Interviewer: The target is an HTH hxlR-type domain-containing protein from Levilactobacillus namurensis: MTTEALEGLRVVQTLVANPRQWRILLCLMNGPQATAALAPAGTSNRWWLTLGALWGLWRHRLIVFHVKQRVWTLSPTGQSLRPVFTAILACTHTENGG

The starting nanobody, numbered sequentially along its chain, is: EVQLVESGGRLVRTGGSLRLSCAASGFISSITQVGWFRQAPGKEREVVAAILSRPDTRWHADFVKGRFTISRDNAKNTVYLQMNSLKPEDTAVYYCAAEVEYYRGGEIVTTQYWGQGTQVTVSS

Here is the predicted structure of the unmutated complex.
């Protein structure tokens, strides 16, 4: 059980390498998002870093780009990560009402 | 390991058009994204537009909205920046940059390569 859980964590960490990628996945769990919505205003370097993070998620088939609608969505594999976020949120007693 | 050469920068009049080219060579299969940056005198370098290698998705900064278009010709390994309705505020050195990923010991490593820049000057 503990060994299996640690193996699962390593697989997830391989698929989602950094906090920016997790932030993108969280945004997409709320529905389709245009690239601009995934890269909030700030220094121009944030846009470059956001595009790099999108590449990493796309490479692992966690997200899909819809060319006609110009939006990103979670793939079926990306949707399979919802229980990870649900479990993390369930561990907090001070869940923000939002 | 990746070389980038910009070209096309020159003096143009306000309202004019210009096309910049960024030709890539070397280990180009490892390029994940290409971007155009610019730096005006006394200002920090800023991203103007970027394009992912896959999927073919593009981003343009708000300050160039509707005026500049990034594109790619995969046969020539070249990324372009079409610049229309040029303004004096667009005067800058324009740089091409590529982000590259490759494997080292089972770990993904990212690095960036930059061109030497091409001067764009927009006269009143």
């Amino acid at each position: 059980m503990t060994t299996e859980a640690l193996e699962g964590l390593r697989v997830v960490q391989t698929l989602v390498a950094n906090p920016r990628q997790w932030r993108i996945l969280l945004c997409l769990m709320n529905g389709p998002q245009a690239t601009a919505a995934l890269a909030p205003a700030g220094t121009s370097n944030r846009w470059w870093l956001t595009l790099g993070a999108l590449w990493g998620l796309w490479r692992h088939r966690l997200i899909v780009f819809h060319v006609k609608q110009r939006v990103w969505t979670l793939s079926p594999t990306g949707q399979s990560l919802r229980p990870v976020f649900t479990a993390i949120l369930a561990c907090t007693h001070t869940e923000n009402g939002g | 390991e990746v070389q980038l050469v910009e070209s096309g920068g020159r003096l143009v009049r306000t309202g004019g058009s210009l096309r910049l080219s960024c030709a890539a060579s070397g280990f180009i299969s490892s390029i994940t994204q290409v971007g155009w940056f610019r730096q005006a005198p006394g200002k920090e370098r800023e991203v103007v537009a970027a394009i992912l290698s896959r999927p073919d998705t593009r981003w343009h900064a708000d300050f160039v909205k509707g005026r500049f278009t990034i594109s790619r010709d995969n046969a020539k390994n070249t990324v372009y920046l079409q610049m229309n309705s040029l303004k004096p505020e667009d005067t800058a050195v324009y740089y091409c940059a590529a982000e590259v990923e490759y494997y080292r010991g089972g770990e993904i490593v990212t690095t960036q390569y930059w061109g030497q820049g091409t001067q764009v000057t927009v006269s009143s």

How does it sit?

Designer: All structures and outcomes here are computed, not measured. The binder's Q33, F37, A50, E99 and Q112 surround target W48, with Q33 hydrogen-bonding to its backbone. CDR2 covers target W47, L51, W58, F65 and W72. In CDR3, E101 hydrogen-bonds to target W55 and forms a salt bridge with target R59.

Interviewer: If I drop R54→I/P55→F, do I miss a better binder?

Designer: Yes, keep it; predicted binding improves, making it the baseline. In CDR2, I54 touches target W55 as well as W58. F55 keeps target W58 and F65, leaves W72 and gains a backbone hydrogen bond to R70. Hydrophobic side chains plausibly suit this aromatic patch, though either mutation could be responsible.

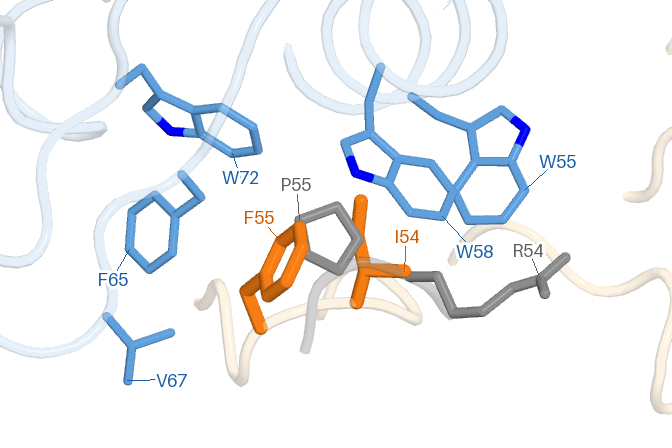
R54→I/P55→F, with old side chains gray, new ones orange, and target W55, W58, F65 and W72 blue. Only one of the repeated predictions is pictured each time, with dashes for its possible hydrogen bonds; a bond that most other predictions lack is treated as absent in the text.

Interviewer: Can I order L52→N/F55→T without losing binding?

Designer: No, predicted binding drops sharply, and no reliable pose emerges. Binder L52 lies against target L51, W55 and W72, and binder F55 against target W58 and F65. Polar replacements probably cover that greasy surface poorly.

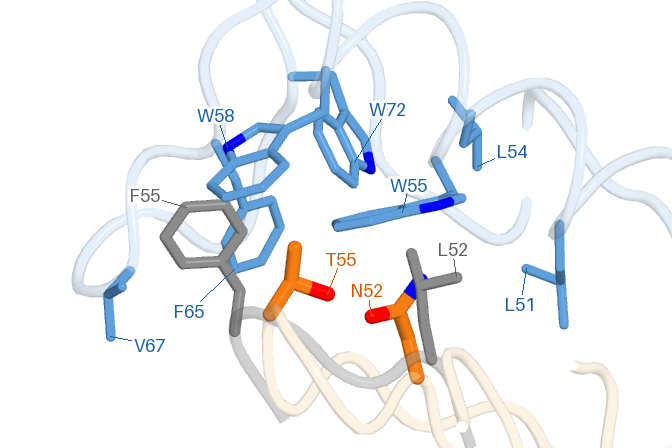
L52→N/F55→T near target L51, W55, W58, F65 and W72.

Interviewer: Does A98→P/Y103→F tighten or loosen binding?

Designer: It loosens greatly in the prediction, leaving the placement uncertain. In CDR3, A98 only grazes target W48, but proline may distort the loop. Phenylalanine lacks the hydroxyl that probably makes Y103's hydrogen bond to target R59.

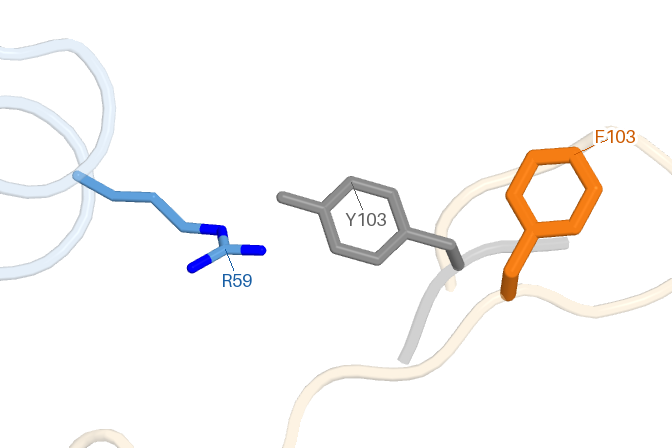
Y103→F, laid onto the baseline's pose, beside target R59.

Interviewer: Is Q33→P/V34→M harmful or helpful?

Designer: Very harmful, by prediction, with no dependable pose. In CDR1, proline removes Q33's hydrogen-bonding side chain and may bend the backbone, while V34 has little contact with target W48 to lose.

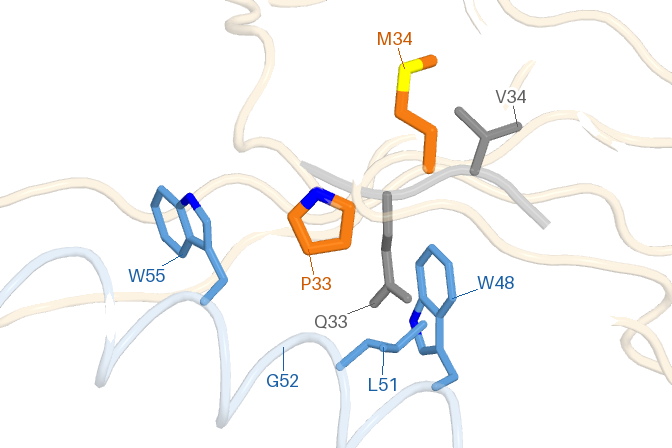
Q33→P/V34→M near target W48, L51 and G52.

Interviewer: Would skipping T32→L/E101→L cost me a better binder?

Designer: No, drop it; computed binding is far worse and the pose unresolved. Both original residues rest on target W55. Leucine cannot reproduce E101's hydrogen bond there or its salt bridge to target R59, a likely cost.

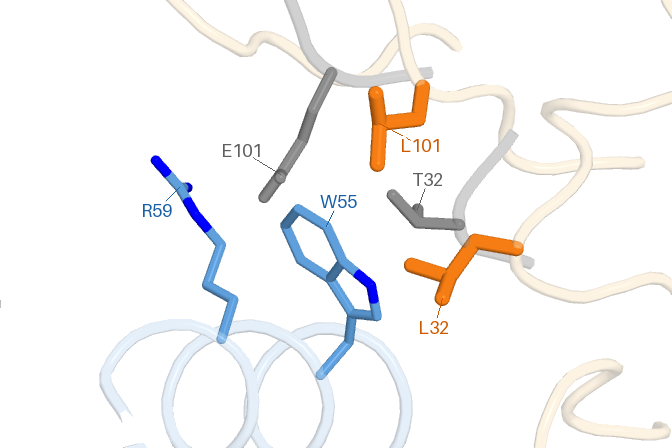
T32→L/E101→L beside target W55 and R59.

Interviewer: Is Q33→P/I54→A safe to order?

Designer: No, expect much weaker binding. There is no trustworthy pose, but proline again removes the amide that bonds to target W48, and alanine offers target W55 and W58 less surface than isoleucine does.

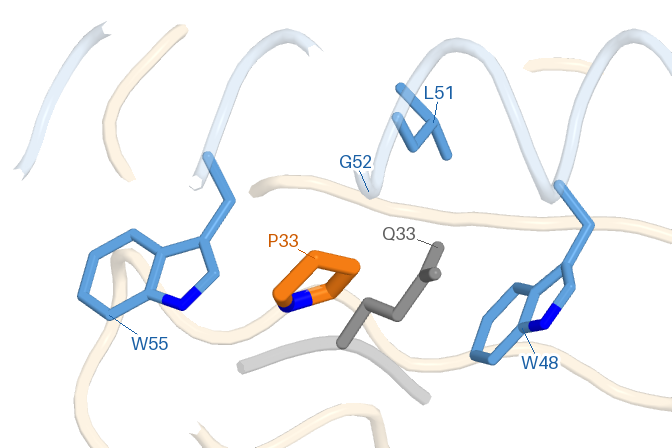
Q33→P near target W48, L51, G52 and W55.

Interviewer: With T32→R/F55→T, is binding tighter or looser?

Designer: Looser, as modelled. Binder R32 stays on target W55 and adds a hydrogen bond to target G52's backbone. Binder T55 trades target W58 for W72, and CDR2 loses its backbone bonds to target R70, which may outweigh the gain.

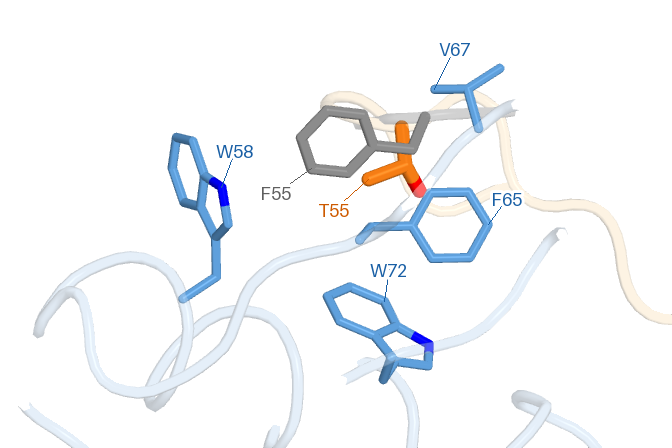
F55→T among target W58, F65, V67 and W72.

Interviewer: Does V34→M/T57→I hurt or help?

Designer: It helps predicted binding and becomes the baseline. Binder I57 keeps threonine's contact with target T35 and also reaches F65 and W72, rings that suit a hydrophobic side chain. Binder M34, like valine, merely brushes target W48, so I57 seems the likelier contributor.

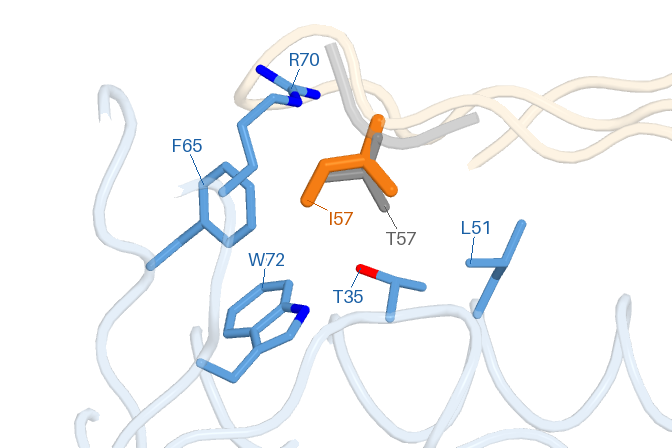
T57→I beside target T35, F65 and W72.

Interviewer: Would I miss an improvement by dropping Q33→I/I108→L?

Designer: No, predicted binding declines. Binder I33 still meets target W48 and L51 but loses the hydrogen bond. In CDR3, L108 scarcely reaches target R59, where isoleucine rests. Either loss could matter.

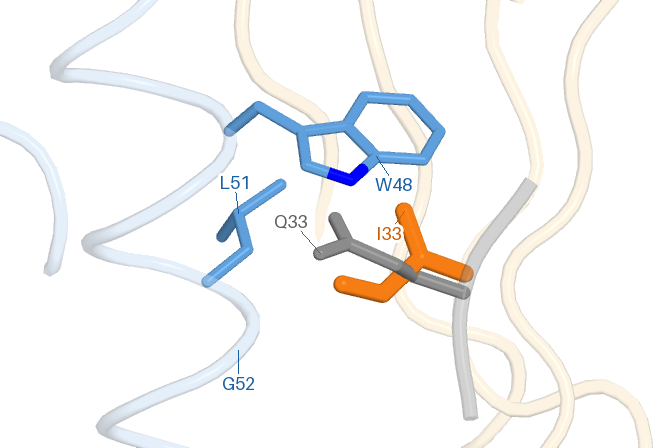
Q33→I beside target W48, L51 and G52.

Interviewer: Can I order Q33→K/I54→R without worry?

Designer: No, binding is expected to drop. Binder K33 retains the bond to target W48 and adds contact with G52, while binder R54 keeps target W55 and W58. The contacts don't explain the decline.

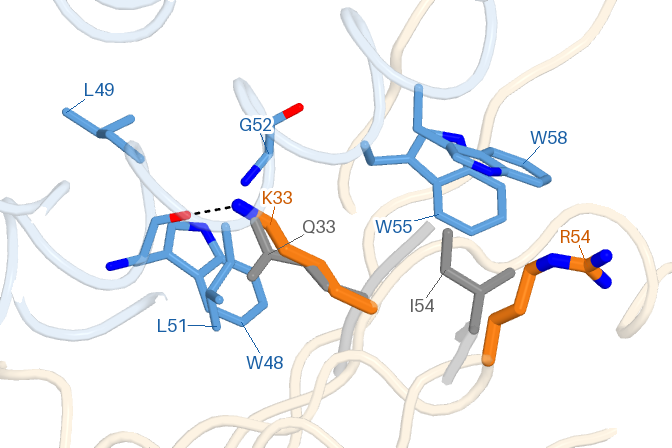
Q33→K/I54→R near target W48, G52, W55 and W58.

Interviewer: Does T32→Y/E99→G tighten or loosen the hold?

Designer: Seemingly neither, in the prediction, so the baseline stays. Tyrosine takes over threonine's contact with target W55, and binder E99 only skims target W48 and G52, so glycine sacrifices little contact.

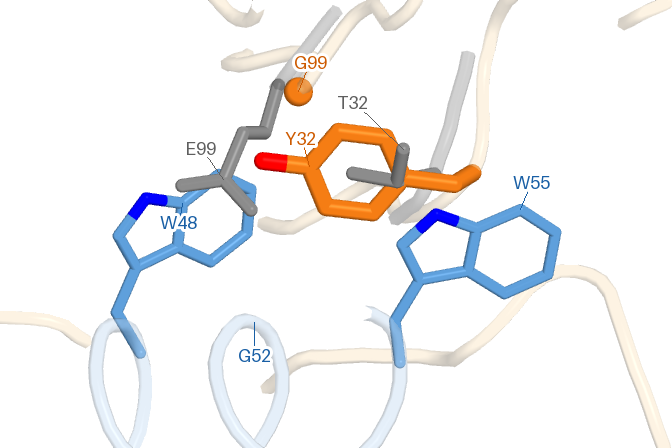
T32→Y/E99→G near target W48, G52 and W55.

Interviewer: Is S53→I/I54→R harmful or helpful?

Designer: Helpful, by prediction, and this candidate becomes the baseline. Binder S53 grazes target W55, whereas I53 makes no lasting contact. The restored R54 covers target W55 and W58 as isoleucine does. Elsewhere, binder L52 gains packing against target W72, and binder E101 against target R59. Perhaps I53 acts indirectly by shaping CDR2.

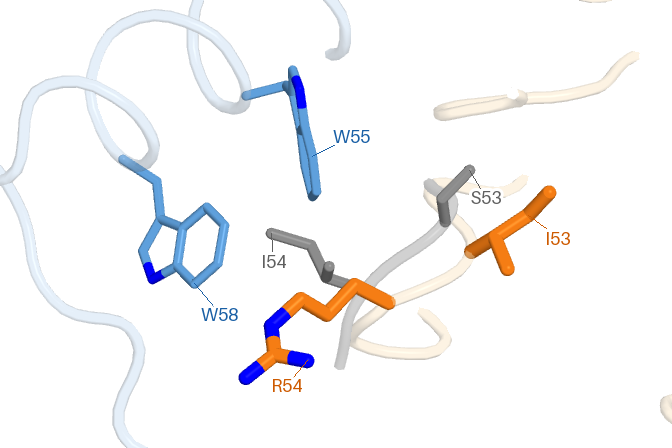
S53→I/I54→R beside target W55 and W58.

Interviewer: If I cut R54→Q/E101→L from the panel, am I missing a better binder?

Designer: No, predicted binding falls steeply. Binder Q54 keeps target W58 but leaves W55. Binder L101 still touches target W55, without the hydrogen bond or the salt bridge to target R59. Both candidates carrying E101→L fare badly, suggesting those polar links matter.

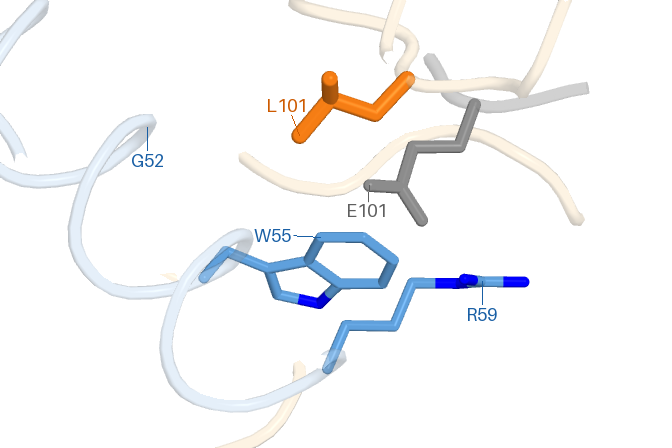
E101→L near target G52, W55 and R59.

Interviewer: Can I order M34→V/W59→Y and keep binding?

Designer: Yes, predicted binding holds steady; the baseline stays. Binder Y59 lies on target W47 as tryptophan does, so a smaller ring seems sufficient. Binder position 34 remains marginal to target W48.

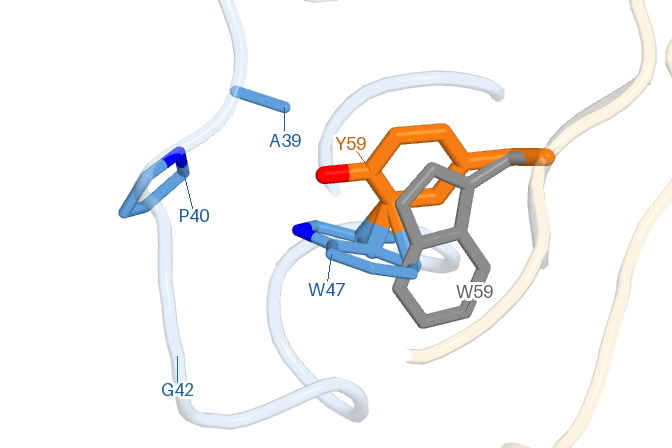
W59→Y near target P40, G42 and W47.

Interviewer: Is binding tighter or looser with T32→Y/W59→F?

Designer: Neither, as modelled, so it isn't carried forward. Binder Y32 keeps the contact with target W55, and binder F59 the one with target W47, which apparently needs no polar group on its partner ring.

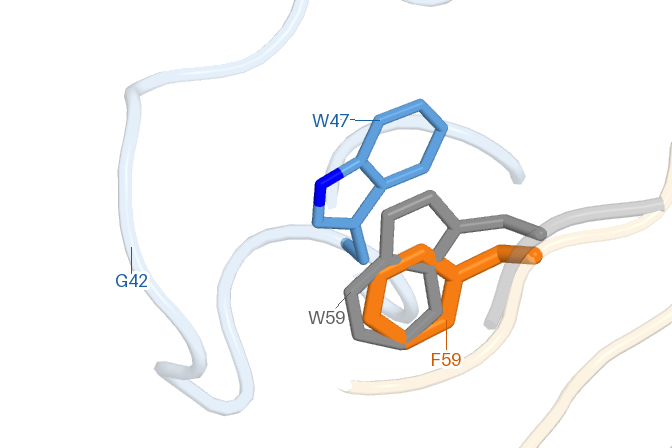
W59→F beside target G42 and W47.

Interviewer: Does L52→F/A98→S harm or help?

Designer: Neither, by prediction, and the baseline stands. Binder F52 keeps leucine's contacts and adds target L54, while binder S98, like alanine, hardly meets target W48. The patch seems to accommodate a ring without rewarding it.

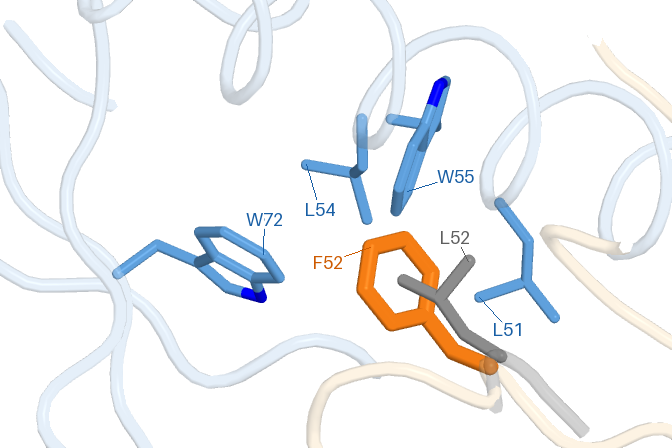
L52→F among target L51, L54, W55 and W72.

Interviewer: Would dropping I51→M/I57→M mean missing a better binder?

Designer: No, computed binding declines. Binder position 51 still just brushes target L51, and M57 keeps target T35, F65 and W72. However, binder L52 loses target W55, and binder D56 its backbone bond to target R70. Flexible methionines may support CDR2 less well than branched isoleucines.

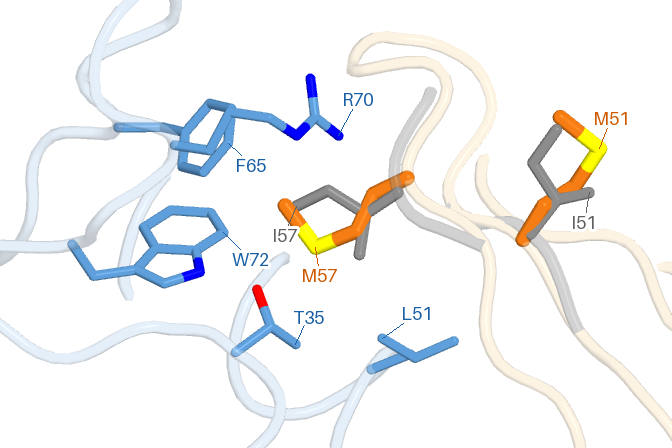
I51→M/I57→M near target T35, L51, F65, R70 and W72.

Interviewer: Can I safely order Q33→P/I108→L?

Designer: No, predicted binding is far weaker. Binder P33 touches target W48 and L51 without glutamine's hydrogen bond, and binder L52 loses target W72. Binder L108 stays on target R59, so proline is the likelier cause.

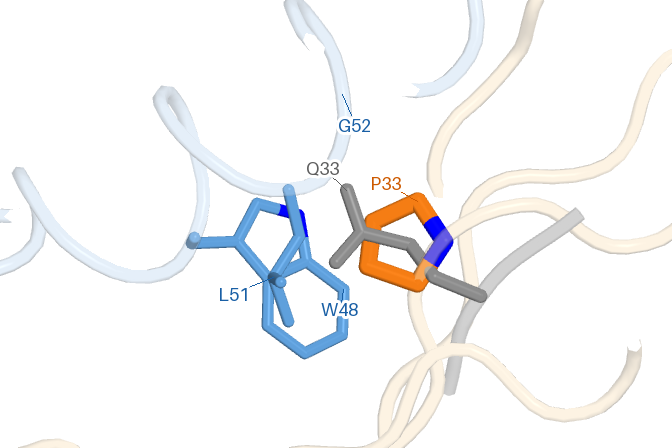
Q33→P beside target W48, L51 and G52.

Interviewer: Which design comes out best overall?

Designer: The one carrying V34→M/S53→I/P55→F/T57→I, with a confidently modelled interface and far better predicted binding than the start: EVQLVESGGRLVRTGGSLRLSCAASGFISSITQMGWFRQAPGKEREVVAAILIRFDIRWHADFVKGRFTISRDNAKNTVYLQMNSLKPEDTAVYYCAAEVEYYRGGEIVTTQYWGQGTQVTVSS

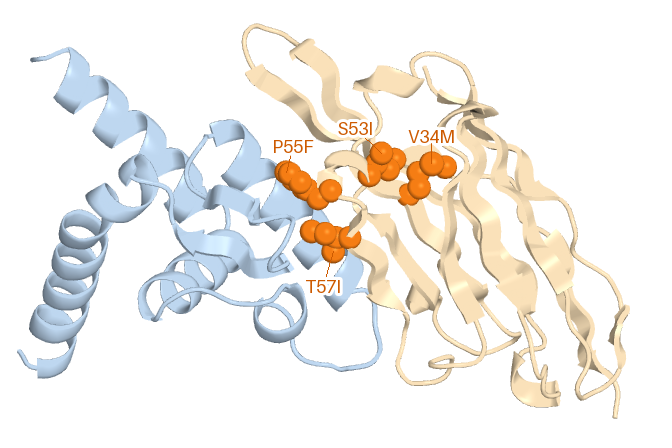
The final complex, target pale blue and binder pale orange, with side chains that differ from the start as orange spheres.

Interviewer: What does this target want from a binder?

Designer: The predictions favor a hydrophobic CDR2 face, with L52, F55 and I57 covering target L51, W55, W58, F65 and W72. They also favor specific polar partners: binder Q33 for target W48's backbone, and binder E101 for target W55 and R59. Binder position 59 accepts tryptophan, tyrosine or phenylalanine against target W47. Binder position 32 tolerates tyrosine, and both arginine and isoleucine at 54 appear in improved candidates.

Because the mutations come in pairs, individual roles remain inferences. Still, the predictions argue against replacing the binder's Q33 or E101, putting small polar residues at 52 or 55, using methionine at both 51 and 57, or introducing proline at 33 or 98.